Side-chain substitutions in a minibinder against a DUF6941 family protein

The target is a DUF6941 family protein from Streptomyces.

Target sequence: MNIDAALLAEGATGDIRGAITLVGYNQRVVNAPTLPFSFKLTLVVSLSGETEKASQAQISVNLESPEGESAFAFSQPVQLPASTVKGVPSFTNIAMDIPFTGVSYGVYRLTASWREAGQEAQDREIEVFVVNPAEASAPSA

Starting binder sequence: SDEDRLVTVRIRFFQSPGAGPVKLGPATLRMIKDGKIKDFKLKKAEVTLEPNISDHIITLEEILN

In silico complex, binder last:
Amino acid sequence: MNIDAALLAEGATGDIRGAITLVGYNQRVVNAPTLPFSFKLTLVVSLSGETEKASQAQISVNLESPEGESAFAFSQPVQLPASTVKGVPSFTNIAMDIPFTGVSYGVYRLTASWREAGQEAQDREIEVFVVNPAEASAPSA
Amino acid sequence: SDEDRLVTVRIRFFQSPGAGPVKLGPATLRMIKDGKIKDFKLKKAEVTLEPNISDHIITLEEILN
Repeated sequence: MNIDAALLAEGATGDIRGAITLVGYNQRVVNAPTLPFSFKLTLVVSLSGETEKASQAQISVNLESPEGESAFAFSQPVQLPASTVKGVPSFTNIAMDIPFTGVSYGVYRLTASWREAGQEAQDREIEVFVVNPAEASAPSA
Repeated sequence: SDEDRLVTVRIRFFQSPGAGPVKLGPATLRMIKDGKIKDFKLKKAEVTLEPNISDHIITLEEILN
């Protein structure tokens, strides 16, 4: 299976069709008036592919602080079922709530990774900008 | 308290109609909790998610050396 998209939103819901509805799509700026800060974003990883067998893979999500520290790192083995309709890809949206906590302003880097057994990992990187809203009106230092 | 050593992660799978079950293996997590970097692992070795049950909350327990 391949990553078709990886994105952030304030929330996500799904339905029985496998479709997903997003609230606050592409929310990449976090206003933190004080530190330490805490907030939640939803990561969605959209996967597609034709598979005759169940897919064995590893999903990994890493959030790196501006200092290069791991603020969040999740890893889990996942087996997705084989495609059930010949000639039709299977589609899966994986939605994960990511708690963002930290002690610094700056650029946080979220990496979503999908690795199937015996294949190269597929990575998607998303930057999240944590700012002090009071300093957003100040001149550049 | 045992509650202080637990964390939950919400992961959901929204699949094409007629899809089979999803199987989840042992998870690991590192995060900042209470101002400290902590490591957690999934208590259960494997979980099977039935089709059309998309919402799954994973409970992880802190690894204490």

All structures and effects of sequence changes described here are inferred from computational predictions, and none is measured.

1. The T8S/Q15T variant is predicted to associate with the target about as readily as the template, the best design so far and initially the starting binder. Neither threonine nor serine at binder position 8 makes a steady contact. T15 packs against target T92 as the glutamine does but lacks its backbone hydrogen bond to target G18, which therefore seems dispensable.

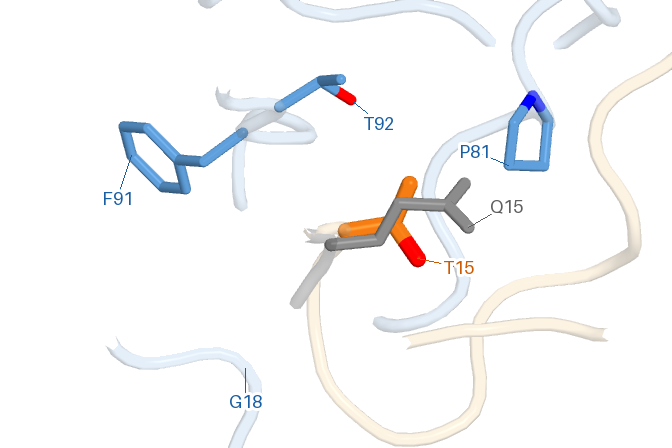
Q15T beside target G18, F91 and T92, with the old side chain gray, the new one orange and target residues blue. Throughout, dashed lines are the polar contacts of just the one model drawn; the text goes by what most predictions agree on, which may be fewer bonds.

2. With S16I/T28I, affinity will probably fall sharply. In the template, binder loop residue S16 and second-strand residue T28 form backbone hydrogen bonds with target F91 and S75, respectively. The variant has no reliably modelled bound arrangement, so its contacts cannot be read, and neither replacement of a small hydroxyl-bearing residue by isoleucine can be singled out.

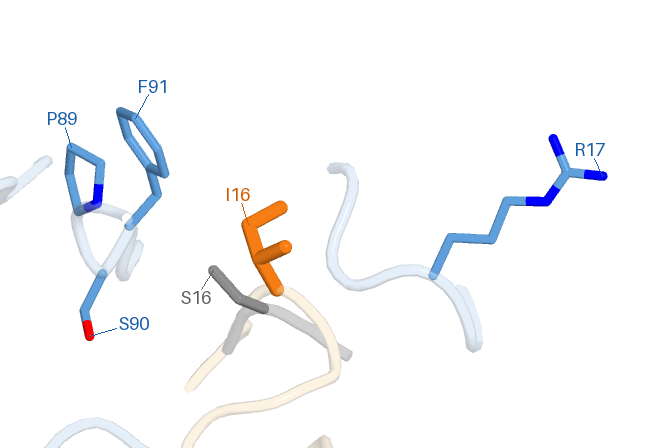
S16I near target R17, S90 and F91.

3. Applied to the template, A27L is predicted to disfavor binding. Leucine in this binder loop meets the same target residues as alanine, F74 and Q76, while neighboring P26 loses its packing on target P77. New contacts elsewhere do not compensate. A plausible reading is that alanine already fills the available space and extra bulk disturbs the fit.

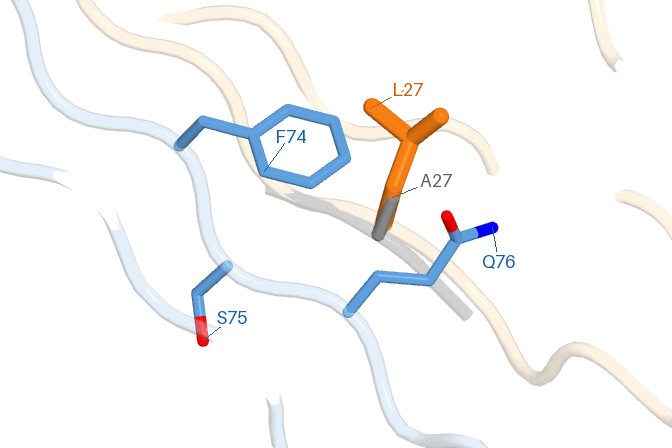
A27L beside target F74, S75 and Q76.

4. Following I32L/I37V, modelled binding is essentially unaltered. In the binder's second strand, I32 packs on target A71, whereas L32 makes backbone hydrogen bonds with A71 and target T101. Position 37, in the third strand, has no steady contact either way. These conservative aliphatic exchanges are tolerated but not retained.

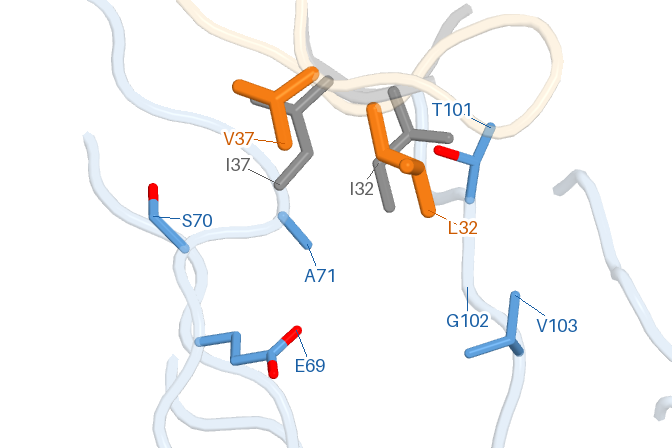
I32L/I37V near target S70, A71, T101 and V103.

5. The F13W/L29I variant is expected to associate less readily than the template. In the binder's first strand, F13 lies on a hydrophobic patch of target V78, L80 and I94. Tryptophan keeps V78 and I94 and trades L80 for target T92 and W114, while binder I11 and V22 lose packing on I94 and L80. I29, like the leucine, meets target F72 and F74. The larger ring may unsettle its neighbors, but neither substitution is tested alone.

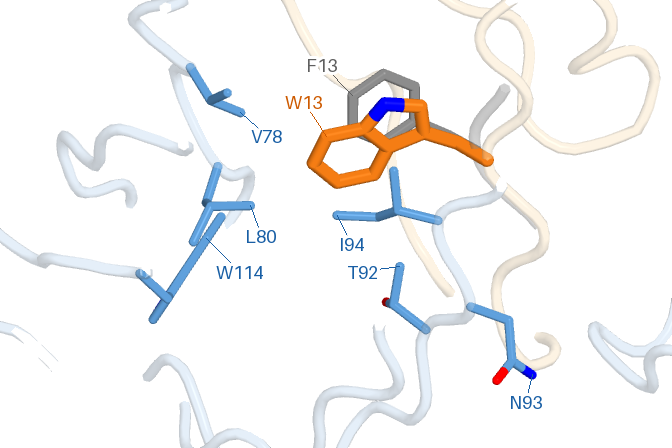
F13W among target V78, L80, T92, I94 and W114.

6. With K23L/T28S, affinity will probably stay put. Binder loop residue 23 keeps both its packing and its backbone hydrogen bond with target Q79, and S28 keeps the backbone bond to target S75. Such bonds use main-chain atoms, which probably explains why the lysine's charge and the threonine's methyl group can be spared.

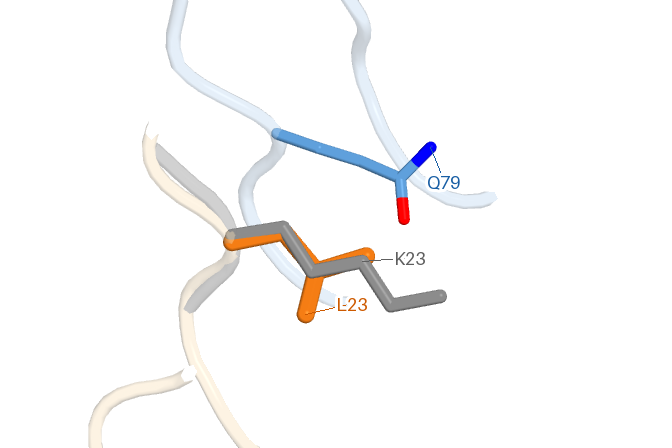
K23L beside target Q79.

7. Introduced into the template, A19V/I32L is neutral for predicted binding. Binder loop residue A19 only grazes target P81, whereas valine packs on target S83, and adjacent binder G18 gains a backbone bond to target T84. L32 again exchanges packing on target A71 for a backbone bond. The additional loop contacts bring no net advantage.

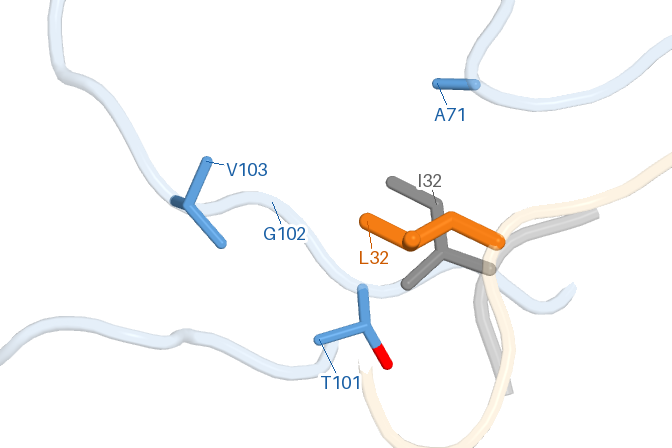
I32L near target A71, T101 and V103.

8. After A27G, computed binding is about the same. Removing the binder's methyl group gives up packing on target F74 and Q76, leaving only glancing contact with target S75, Q76 and P77. Set beside A27L, this suggests that the position tolerates a gap better than added bulk. The contact of binder P26 with target P77 disappears here too, so its loss is unlikely to explain the leucine result.

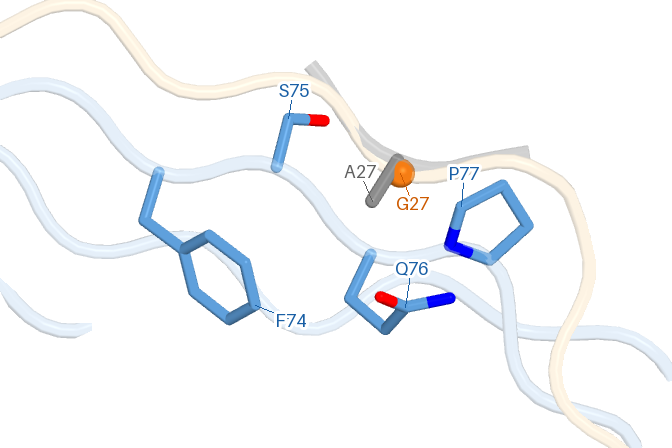
A27G beside target F74, S75, Q76 and P77.

9. The A27R/R30P variant is predicted to associate far less readily than the template. Binder R27 still packs on target F74 and Q76 and adds a hydrogen bond to the backbone of target S75. However, P30 loses the backbone bond to target A73, T28 loses its bond to S75, and L29 leaves target F72. Proline has no amide hydrogen and suits a paired strand poorly, a likely cause of this unzipping, although bulk at position 27 may contribute.

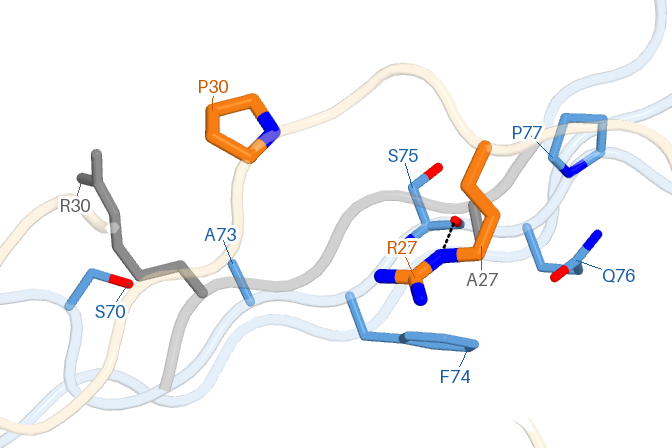
A27R/R30P along target A73, F74, S75 and Q76.

10. With A19G, affinity is unlikely to move appreciably. Glycine, like alanine, only brushes target P81, although binder Q15 and S16 gain packing on P81 and target F91, respectively. Together with the valine variant, this suggests that little depends on the side chain at this loop position.

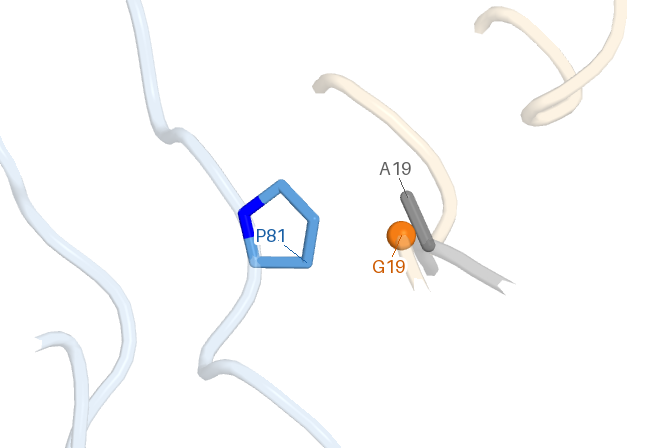
A19G near target P81.

11. On the template, F14W is computed to be binding-neutral. In the binder's first strand, F14 covers target G14, G18, I20 and N93 and makes a backbone bond with N93. Tryptophan preserves all of this and extends to target T13 and A95. The target's glycines presumably leave room for a broad, flat ring, but greater coverage earns nothing further.

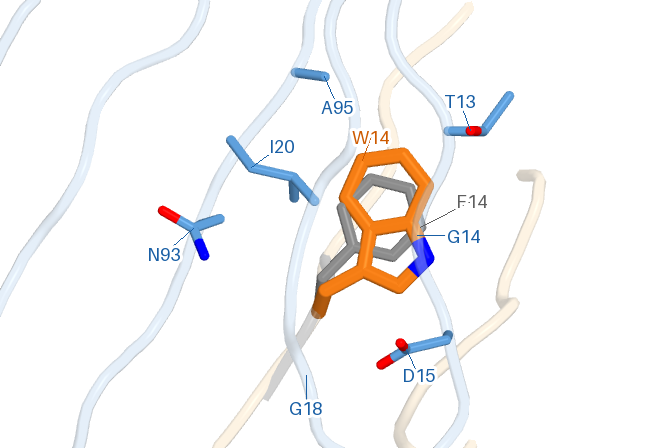
F14W over target T13, G14, G18, I20, N93 and A95.

12. Following A27I/M31I, predicted binding is reduced. Binder I27 contacts target F74 and Q76 as alanine does, and second-strand position 31 remains marginal to the interface. In the first strand, V9 and I11 gain contacts, but I11 leaves target M96. The result agrees with crowding at position 27, though a cost from M31I cannot be excluded.

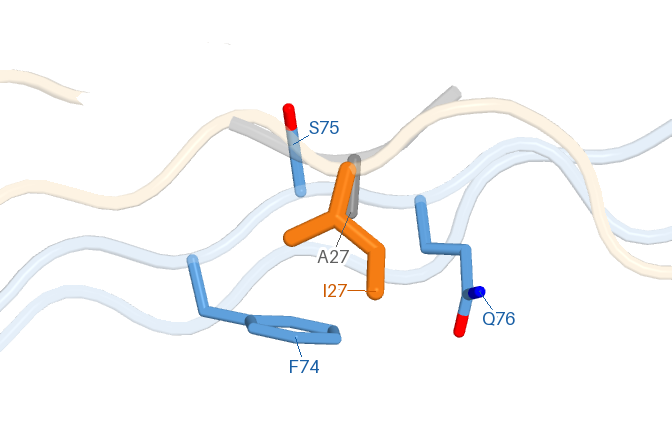
A27I beside target F74, S75 and Q76.

13. The V22F variant is expected to associate as readily as the template. Valine in this binder loop packs on target L80, and phenylalanine also reaches target P81 and T92. Meanwhile binder Q15 loses T92, F14 loses packing on target N93, and P17 shifts from target R17 to V85 and V88. The ring appears to redistribute contacts without improving the overall fit.

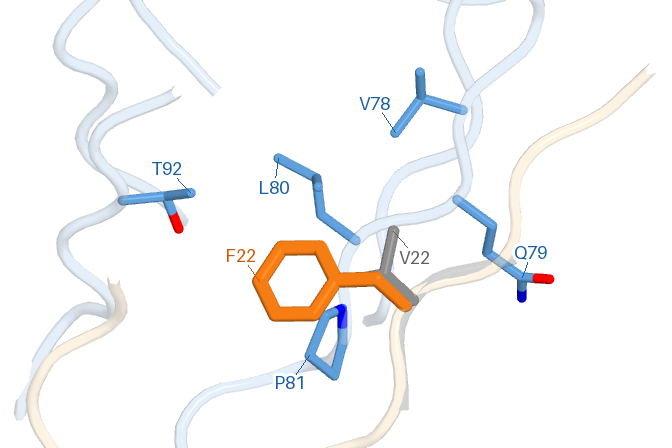
V22F beside target L80, P81 and T92.

14. With I37R, affinity will probably remain much the same. The binder's isoleucine has no steady partner, whereas arginine forms a salt bridge with target E69. An ion pair at the margin of an interface competes with water and restrains a flexible side chain, which may cancel its benefit.

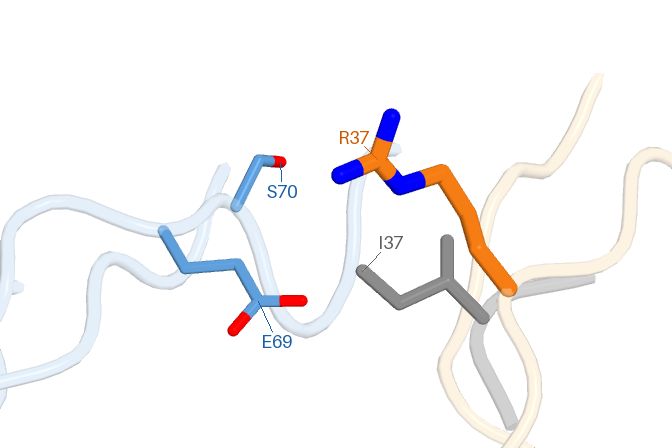
I37R near target E69 and S70.

15. Applied to the template, L42Q is predicted to favor binding, and the variant becomes the new template. Leucine and glutamine at this third-strand position of the binder both lie just within reach of target Q76, and no new contact appears. A polar amide may suit that neighborhood better than a hydrocarbon, but the contacts do not explain the gain.

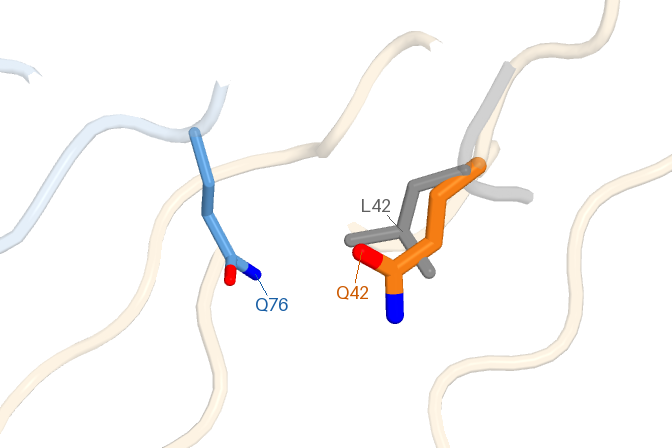
L42Q near target Q76.

16. Following I32W/L49D, modelled binding is enhanced, and both substitutions join L42Q in the template. Binder W32 keeps the backbone bond that I32 now makes with target A71, but replaces packing on A71 with packing on target P36, T101 and V103. Some packing elsewhere is lost, including that of binder F13 on target L80. Position 49, in the third strand, has no steady contact before or after. An indole covering nonpolar surface that neither isoleucine nor leucine packs against is the likelier explanation, but the aspartate could act indirectly.

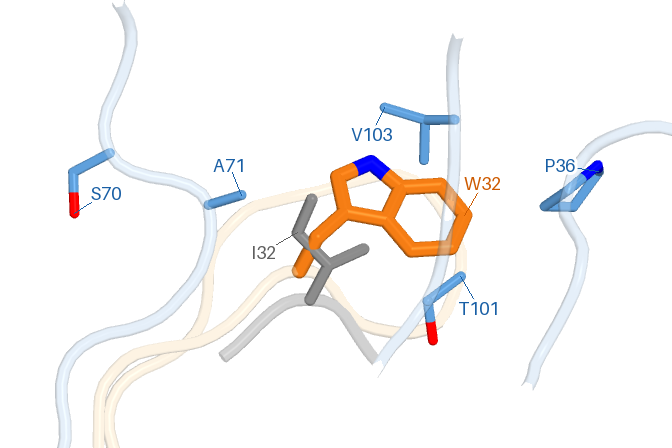
I32W beside target P36, A71, T101 and V103.

17. The R10N variant is predicted to associate as readily as this new template. Asparagine in the binder's first strand preserves the arginine's backbone bond and packing with target D97. Positive charge seems unnecessary here, perhaps because the salt bridge to D97 comes from binder R12.

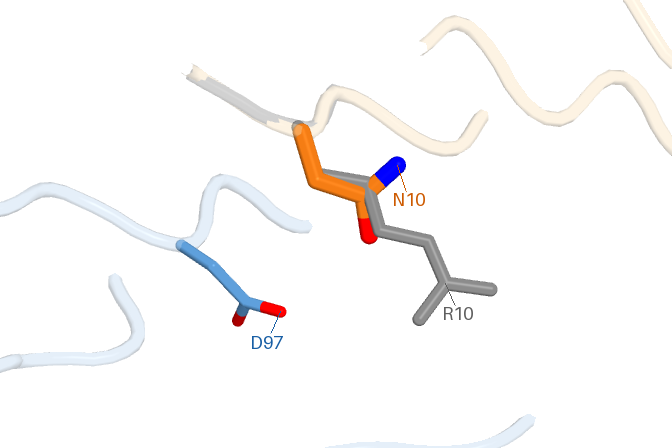
R10N beside target D97.

18. With K23T/I37V, affinity will probably hold steady. Binder T23 retains the backbone bond to target Q79, and V37, like isoleucine, only skims target S70. As with leucine earlier, position 23 appears to contribute mainly through its main chain.

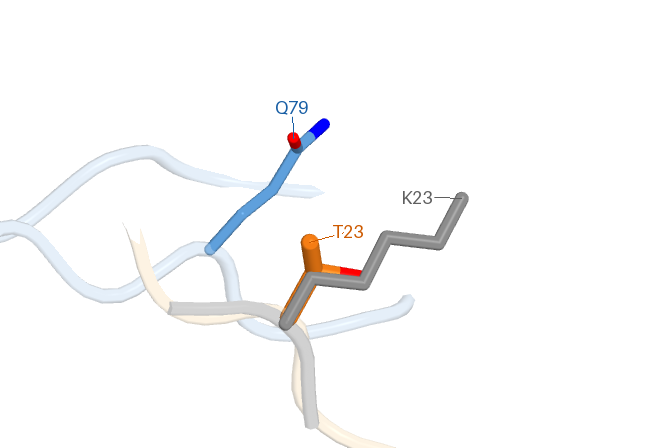
K23T beside target Q79.

19. Introduced into the template, I11F is expected to disfavor binding. In the binder's first strand, I11 packs on target M96, while phenylalanine also meets target I59, F74, Q76 and I94. Despite this wider contact, the rigid ring may be too large to sit comfortably between the two proteins. The template keeps isoleucine.

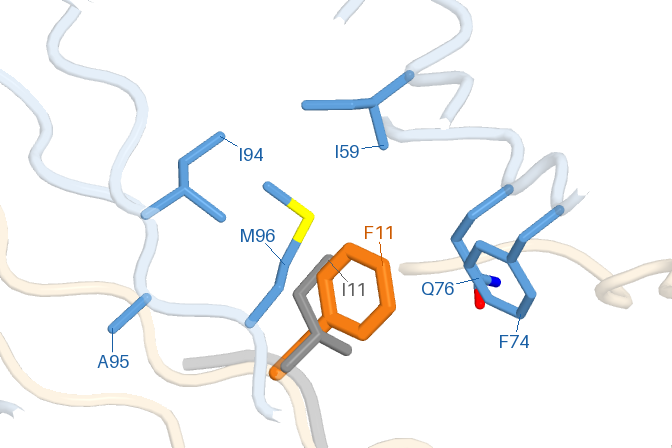
I11F among target I59, F74, Q76, I94 and M96.

The best design overall carries I32W/L42Q/L49D. Its interface is modelled with confidence, and it is predicted to bind far better than the starting design.

Final binder sequence: SDEDRLVTVRIRFFQSPGAGPVKLGPATLRMWKDGKIKDFKQKKAEVTDEPNISDHIITLEEILN

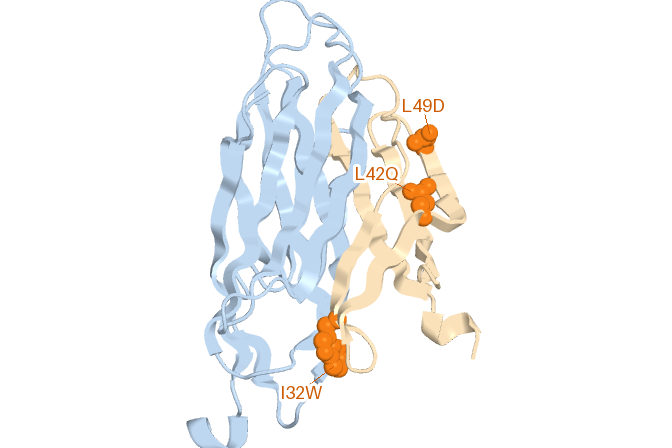
The final complex, with the target pale blue, the binder pale orange and side chains that differ from the start as orange spheres.

The predictions favor a binder that pairs its backbone with two target strands: binder positions 10 to 16 run along target D97 to F91, and positions 23 to 32 along target Q79 to A71. Between them, binder V9, I11, F13, L24 and L29 lay hydrophobic side chains on target F72, F74, V78, I94 and M96. Position 14 takes phenylalanine or tryptophan over the target's glycines, and R12 supplies a salt bridge to target D97. Glutamine is preferred to leucine at binder position 42, and tryptophan at 32, facing target P36, T101 and V103, is favored in combination with aspartate at 49. Binder positions 10, 19, 23 and 37 tolerate varied side chains.

The predictions also favor keeping binder position 27 small, as alanine or glycine, and position 11 as isoleucine rather than phenylalanine. On evidence from paired substitutions only, they argue against proline at 30, F13W/L29I and S16I/T28I. Extra contacts alone are a poor guide to computed affinity for this target.